User: The target is a response regulator transcription factor from Actinomycetes, possibly just one domain of it: MTTGTTRPSPSAHSTHAAYVAVAPQTLGRLRLLTVGSVELNLDGMAVRIAGRGVHMAPKEFELLAVLMQNAGRLLTRRQLLDAVWGEDYPDRNKTLDVHIRRLRRHLEVDPDAYARMRTVRGLGYVFDIAD
The starting binder is a 125-residue nanobody: DVQLVESGGGLVQPGGSLRLSCAASGFTSRFVSMGWFRQAPGKEREFIGAIRTISGNTYYAISERGRFTISRDNSKNTLYLQMNSLRPEDTAVYYCAADDGFRPDIRDPSDYAYWGQGTLVTVSS
Where do they meet?

Reply: All structures and binding effects here are computed rather than measured. Numbering runs sequentially along each chain, without an antibody scheme.

The nanobody's CDR3 lies against target helices, with Phe102 on a largely nonpolar patch formed by target Leu42, Glu62, Ala65 and Val66. Binder Tyr59, Arg65 and Arg107 meet an acidic stretch containing target Asp82, Glu87 and Asp88. Elsewhere, binder Asp100 pairs with target Arg31, and binder Arg30 with target Asp43.

User: What does the binder substitution p.Ser110Glu do in CDR3?

Reply: Computed binding goes down sharply. Ser110 only grazes target Arg7 and Ser9, yet the mutant has no reliable placement on the target. A glutamate near an arginine might look attractive, and these contacts do not explain the loss. The starting design remains the running best.

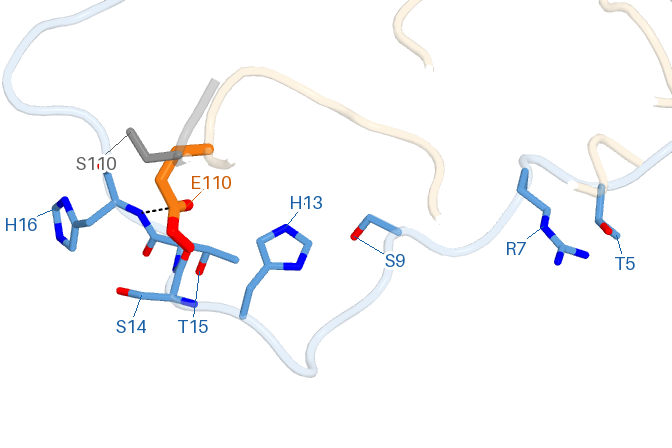
The p.Ser110Glu site, with the old side chain in gray, the new one in orange and target residues, including Arg7 and Ser9, in blue. Only one of the repeated predictions is pictured each time, with dashes for its possible hydrogen bonds; a bond that most other predictions lack is treated as absent in the text.

User: And p.Pro104Leu, in the same loop?

Reply: Predicted binding is improved, making this mutant the running best. Proline rests against target Asn70 and Leu75, whereas leucine meets Leu75 and Gln79. Binder Phe102 also picks up target Phe61. The longer nonpolar side chain may fit around Leu75 better, though releasing proline's backbone constraint could matter too.

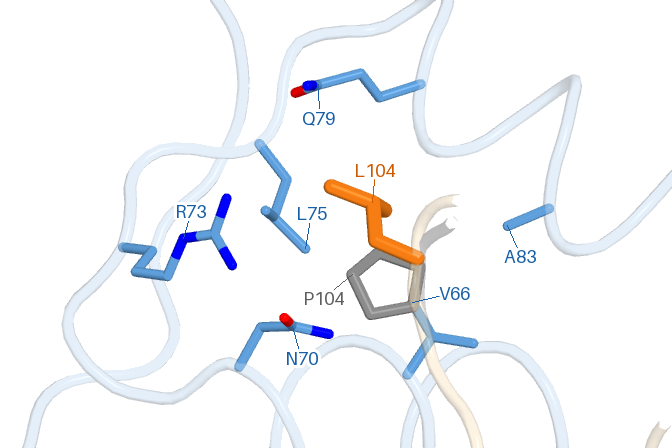
The p.Pro104Leu substitution beside target Asn70, Leu75 and Gln79.

User: How does p.Arg30Ser + p.Gly101Leu fare, in CDR1 and CDR3?

Reply: Predicted binding is essentially unchanged, so neither is kept. The pose shifts, and binder position 30 trades its salt bridge to target Asp43, its hydrogen bond to the target Arg29 backbone and its packing for a backbone hydrogen bond with target Arg31. Leu101 settles against target Gln69, which glycine hardly reaches. Losses and gains may cancel.

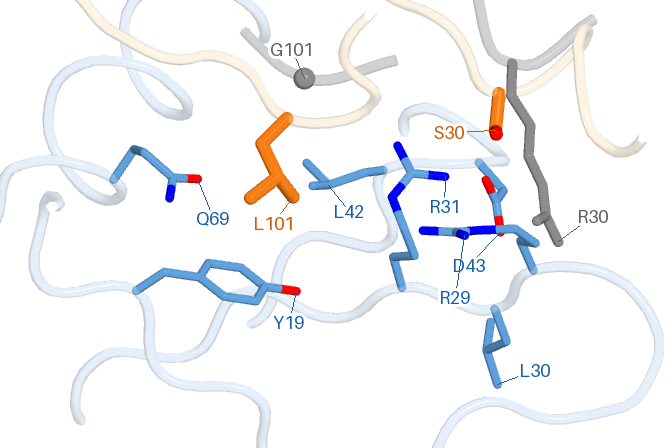
The p.Arg30Ser + p.Gly101Leu pair with target Arg29, Arg31, Asp43 and Gln69.

User: What about p.Phe27Leu + p.Tyr114Met, also in CDR1 and CDR3?

Reply: Computed binding stays about level, and the running best stands. Leu27 lacks the phenylalanine's contact with target Arg29, and binder Arg30 loses its hydrogen bond to that residue's backbone. Binder position 114 has no lasting contact either way. The contacts with Arg29 therefore seem dispensable.

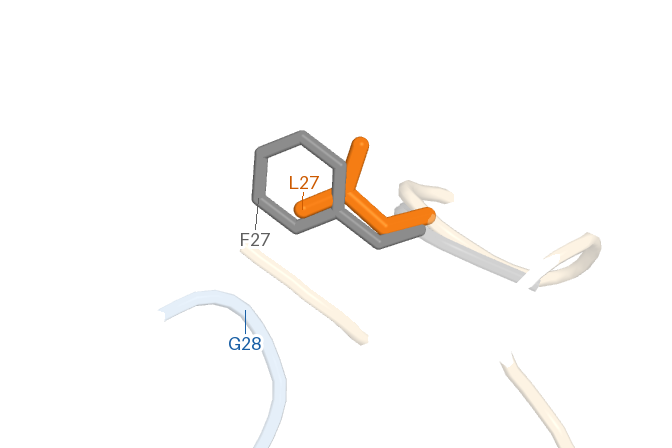
The p.Phe27Leu site near target Gly28, with the old binder overlaid on the new pose.

User: What happens with p.Arg103Gly + p.Tyr112Val, both in CDR3?

Reply: Predicted binding is greatly reduced, and the pair is dropped. Arg103 only brushes target Gln69, as Tyr112 does target Arg7, but the mutant has no dependable pose. These large side chains might support the loop's shape, which glycine could loosen, though their effects cannot be separated here.

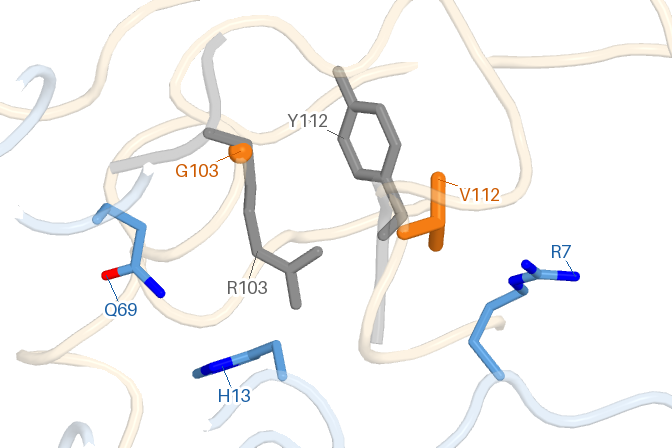
The p.Arg103Gly + p.Tyr112Val mutant overlaid on the earlier pose, near target Arg7, His13 and Gln69.

User: And p.Arg107Lys + p.Ala113Trp, in that loop too?

Reply: Computed binding falls steeply, leaving the running best in place. Arg107 forms salt bridges with target Asp82 and Glu87, while Ala113 just skims target Arg7. The mutant cannot be placed with confidence. Lysine keeps the charge but may not span both acids as arginine's broad tip does, or tryptophan may be too bulky.

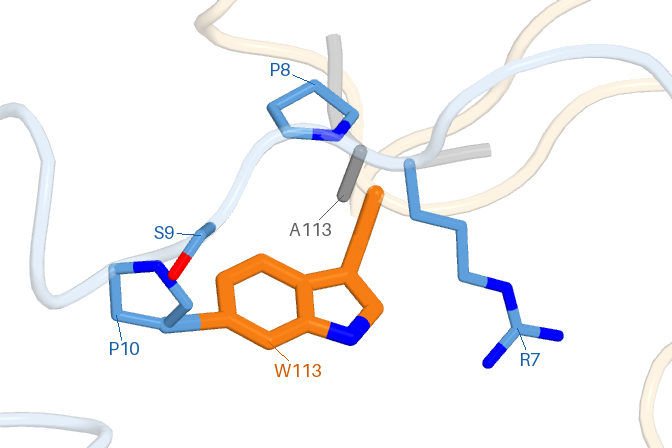
The p.Ala113Trp substitution beside target Arg7, Pro8, Ser9 and Pro10.

User: What does p.Arg103Ile do alone?

Reply: It reduces predicted binding by a wide margin and is discarded. The faint contact with target Gln69 disappears and the pose moves. Binder Arg30 lets go of target Asp43 and Arg29 and bonds with target Arg31, while binder Arg52 and Phe102 gain packing on target Ala83 and Gln69, respectively. Both mutants lacking Arg103 fare badly, suggesting an indirect role, perhaps in shaping CDR3.

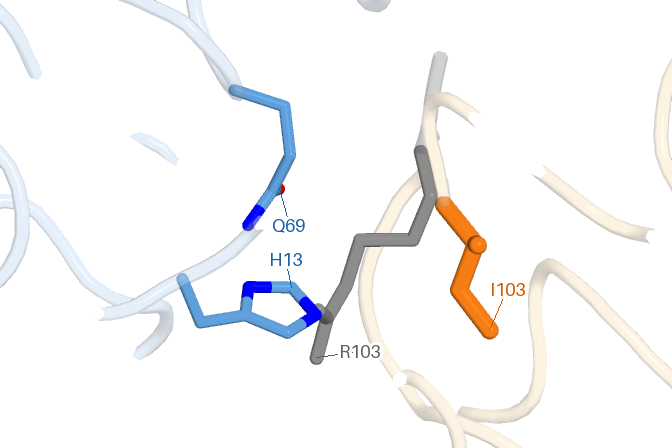
The p.Arg103Ile substitution with target His13 and Gln69.

User: How about p.Tyr59His in CDR2?

Reply: Computed binding goes far down, so tyrosine stays. Tyr59 hydrogen-bonds to the backbone of target Asp82 and lies against Asp82, Gly86 and Glu87. With histidine, no trustworthy pose emerges. Its smaller ring probably cannot both cover that surface and reach the backbone.

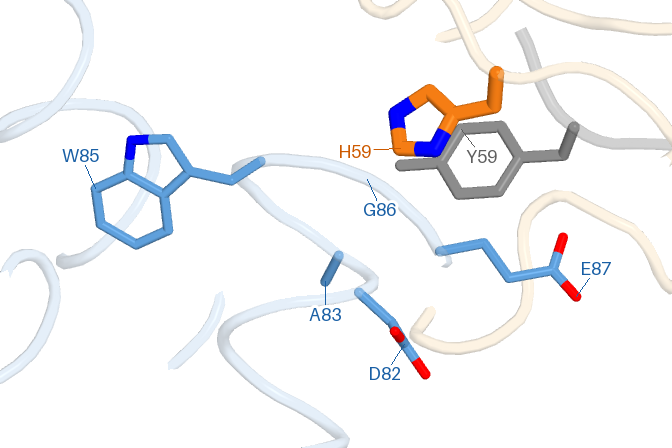
The p.Tyr59His substitution among target Asp82, Gly86 and Glu87.

User: What comes of p.Thr58His + p.Ala113Ile, in CDR2 and CDR3?

Reply: There is no appreciable change in predicted binding, and the pair is not carried forward. Either residue at binder position 58 only grazes target Glu87, and Ile113 loses alanine's marginal contact with target Arg7. Both positions appear peripheral enough to tolerate these replacements.

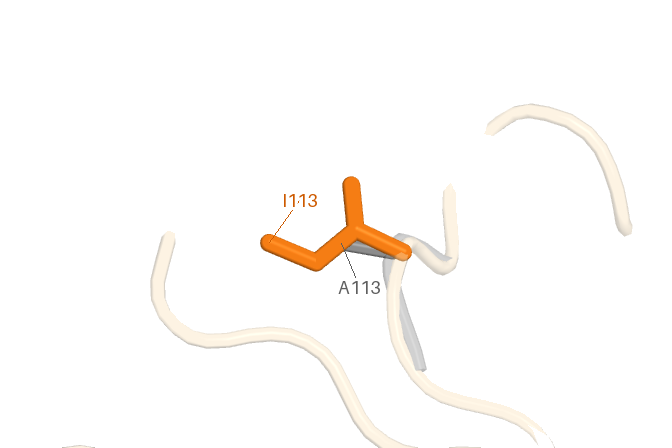
The p.Ala113Ile site, with the old binder overlaid on the new pose and no target residue close enough to draw.

User: And p.Phe102Tyr + p.Asp111Asn in CDR3?

Reply: Computed binding goes up, and both join Leu104 in the running best. Tyr102 keeps the ring against target Leu42, Glu62, Ala65 and Val66, though not Phe61 in this model. Binder position 111 has no steady contact before or after, and binder Asp105 now sits near the like-charged target Asp82. These contacts do not explain the gain, and this mutant alone cannot assign it to either substitution.

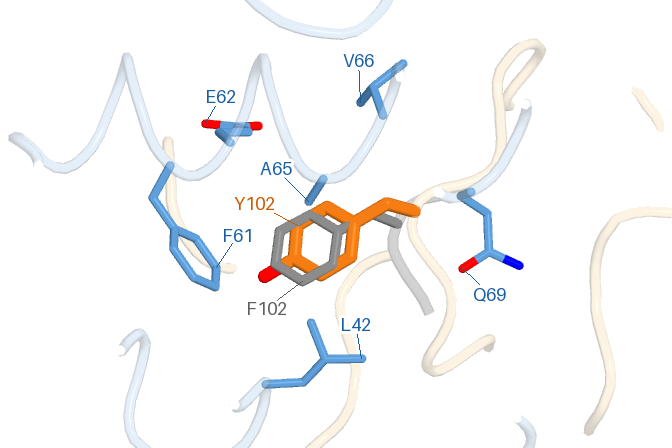
The p.Phe102Tyr substitution with target Leu42, Phe61, Glu62, Ala65 and Val66.

User: What follows from p.Ile54Met + p.Leu104His, in CDR2 and CDR3?

Reply: Predicted binding is strongly reduced, so neither is retained. In a shifted pose, Met54 packs against target Met45, which isoleucine scarcely reaches. His104 hydrogen-bonds to target Asn70 and contacts Asn70, Arg73 and Leu75, but leaves Gln79. New contacts need not mean a better fit. A polar ring may suit this spot less than leucine, although methionine could share the blame.

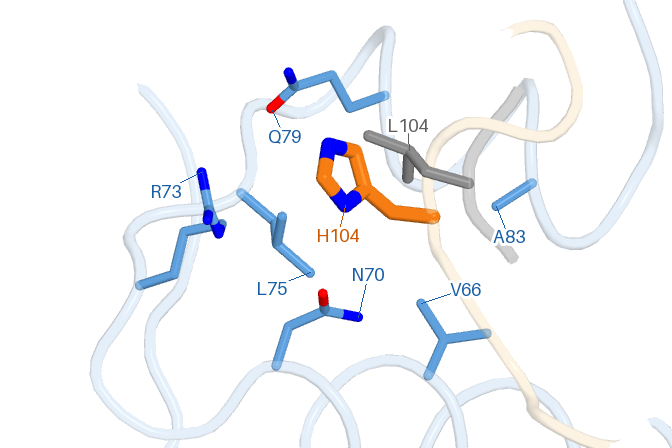
The p.Leu104His substitution near target Asn70, Arg73, Leu75 and Gln79.

User: What if p.Tyr102Phe + p.Leu104Pro restores those starting residues?

Reply: A large drop in computed binding follows, and the running best holds. Phe102 covers the same patch as tyrosine and makes a backbone hydrogen bond with target Gln69. Pro104, however, meets target Asn70 in place of Leu75 and Gln79. Losing leucine's packing plausibly accounts for part of the drop.

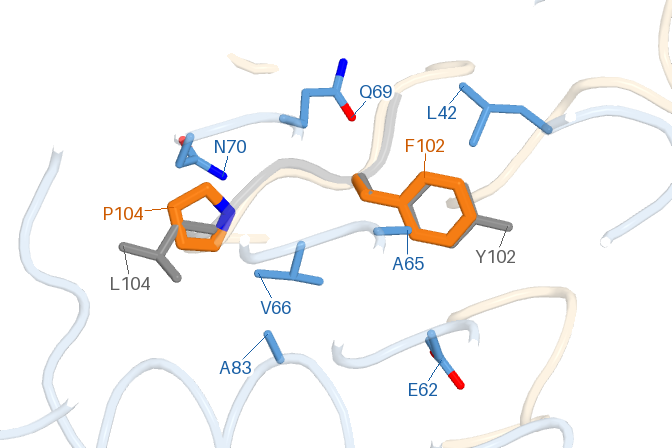
The p.Tyr102Phe + p.Leu104Pro pair with target Leu42, Val66, Gln69 and Asn70.

User: How does p.Arg52Gly + p.Tyr102Leu behave, in CDR2 and CDR3?

Reply: Predicted binding is much reduced, and the mutant is set aside. It has no convincing pose. Glycine removes the arginine that hydrogen-bonds to the backbone of target Ala83, and leucine replaces the broad ring lying on target Leu42, Glu62, Ala65 and Val66. Either loss could be responsible.

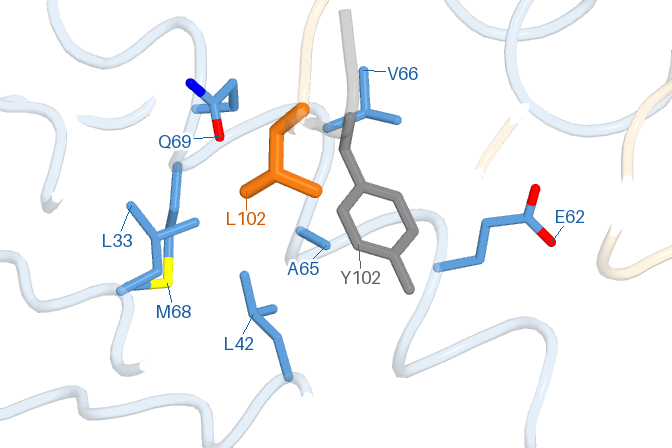
The p.Tyr102Leu site, with the mutant overlaid on the earlier pose beside target Leu42, Glu62, Ala65 and Val66.

User: And p.Leu104Pro by itself?

Reply: Computed binding goes down, so leucine stays. The pose shifts, with proline touching target Asn70 and Leu75 but missing Gln79. The loss is smaller than when p.Tyr102Phe accompanies it, which suggests that tyrosine at binder position 102 has value of its own, at least alongside Pro104.

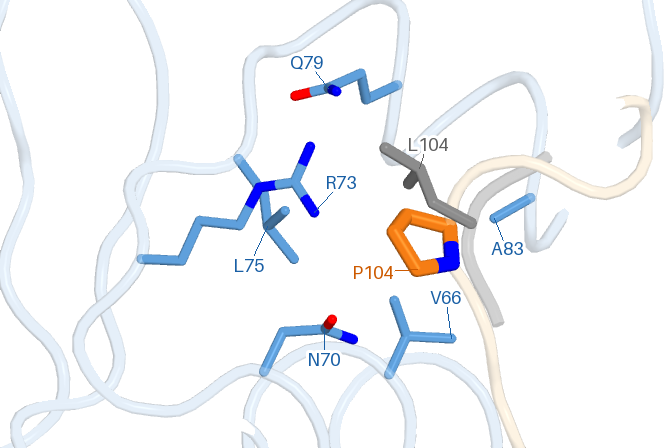
The p.Leu104Pro substitution beside target Asn70, Leu75 and Gln79.

User: What does p.Arg30Gln + p.Ser55Asn do, in CDR1 and CDR2?

Reply: This pair improves predicted binding and enters the running best. Gln30 rests against target Asp43, giving up arginine's salt bridge there and its contacts with target Arg29 and Arg31. It also removes a positive charge from beside Arg31. Ser55 hardly reaches target Lys59, whereas Asn55 hydrogen-bonds to target Glu62, which binder Ile54 also contacts in the shifted pose. The new bond, reduced repulsion or both may explain the gain.

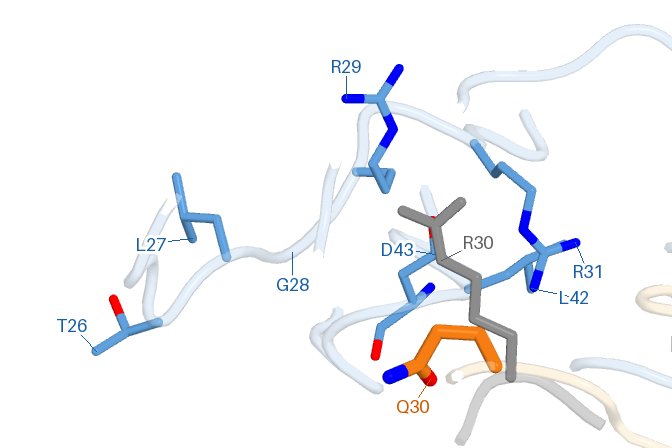
The p.Arg30Gln substitution with target Arg29, Arg31 and Asp43.

User: What about p.Arg52Ile + p.Asp100Thr, in CDR2 and CDR3?

Reply: Computed binding drops heavily, and neither is adopted. No reliable pose is found. An isoleucine side chain cannot replace arginine's hydrogen bond to the target Ala83 backbone, and neutral threonine cannot reproduce aspartate's salt bridge with target Arg31. Both are plausible anchors, but their shares are unknown.

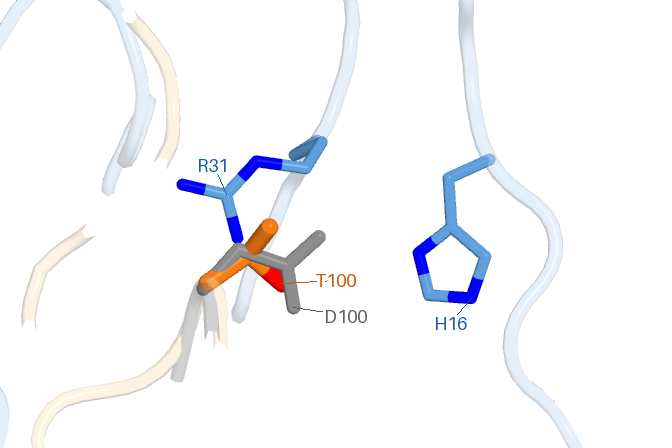
The p.Asp100Thr site, with the mutant overlaid on the earlier pose near target His16 and Arg31.

User: With Gln30 and Asn55 present, how does p.Tyr102Phe + p.Leu104Pro fare?

Reply: Predicted binding is again sharply reduced, and the running best is kept. Phe102 retains most of its patch but loses target Phe61 and the backbone hydrogen bond with target Gln69. Pro104 trades target Gln79 for Asn70. As the pose moves, binder Ile54 gains target Met45, and binder Asn57 loses its bond to the target Trp85 backbone. The newer substitutions apparently cannot compensate.

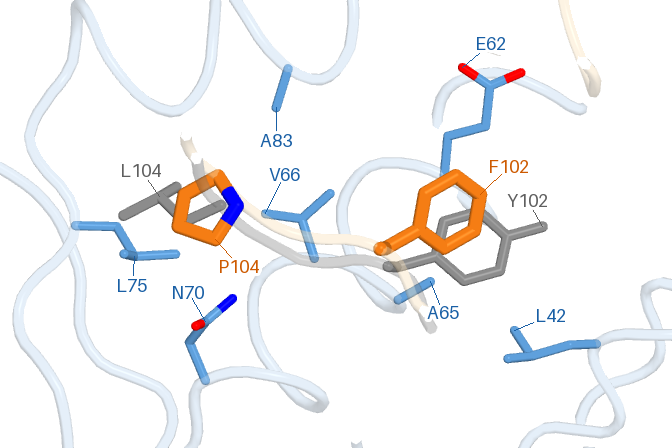
The p.Tyr102Phe + p.Leu104Pro pair among target Leu42, Glu62, Val66, Asn70 and Leu75.

User: And p.Tyr102Trp?

Reply: Computed binding goes down, so tyrosine is retained. Tryptophan still lies on target Glu62, Ala65 and Val66, but loses Leu42, Phe61 and the backbone bond with Gln69. The pose shifts, separating binder Ile54 from target Glu62 and breaking the bond from binder Asn57 to target Trp85. The larger ring may seat poorly and displace CDR2.

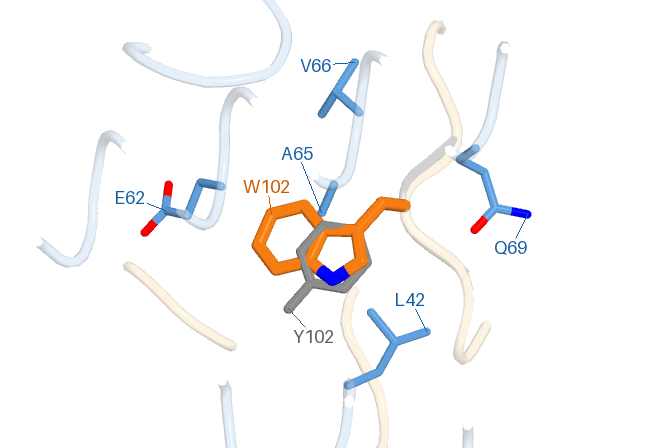
The p.Tyr102Trp site, with the old binder overlaid on the new pose beside target Leu42, Glu62, Ala65 and Val66.

User: Which design is best overall?

Reply: It carries p.Arg30Gln + p.Ser55Asn + p.Phe102Tyr + p.Pro104Leu + p.Asp111Asn. Its predicted binding is greatly improved over the start, and its interface is modelled with confidence. Its sequence is: DVQLVESGGGLVQPGGSLRLSCAASGFTSQFVSMGWFRQAPGKEREFIGAIRTINGNTYYAISERGRFTISRDNSKNTLYLQMNSLRPEDTAVYYCAADDGYRLDIRDPSNYAYWGQGTLVTVSS

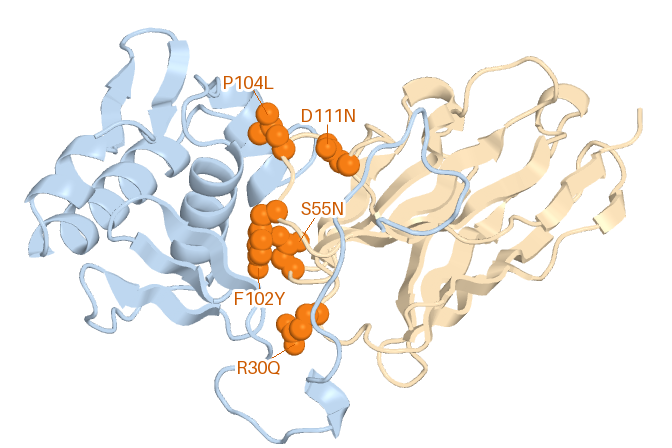
The whole final complex, with the target in pale blue, the binder in pale orange and side chains that differ from the start as orange spheres.

User: What does this target want from a binder?

Reply: On the target's helices, the predictions favor well-fitted CDR3 side chains. Binder Tyr102 covers target Leu42, Phe61, Glu62, Ala65 and Val66, and nonpolar binder Leu104 meets target Leu75 and Gln79. Leucine has the cleanest support, from single substitutions in both directions.

Along the target stretch from Asp82 to Asp88, they favor positive charges and hydrogen-bond donors. Binder Arg65 and Arg107 supply salt bridges, while binder Arg52, Asn57 and Tyr59 bond to the target backbone. Of these, only Tyr59 is tested alone. Binder Asp100 complements target Arg31, and neutral amides at binder positions 30 and 55 are favored as a pair, beside target Asp43 and Glu62.

In the binder, the predictions argue against proline at 104, tryptophan at 102 and histidine at 59, and, less directly, against replacing Arg52, Asp100 or Arg107. They also favor keeping Arg103 and avoiding glutamate at 110, even though both positions make little contact with the target.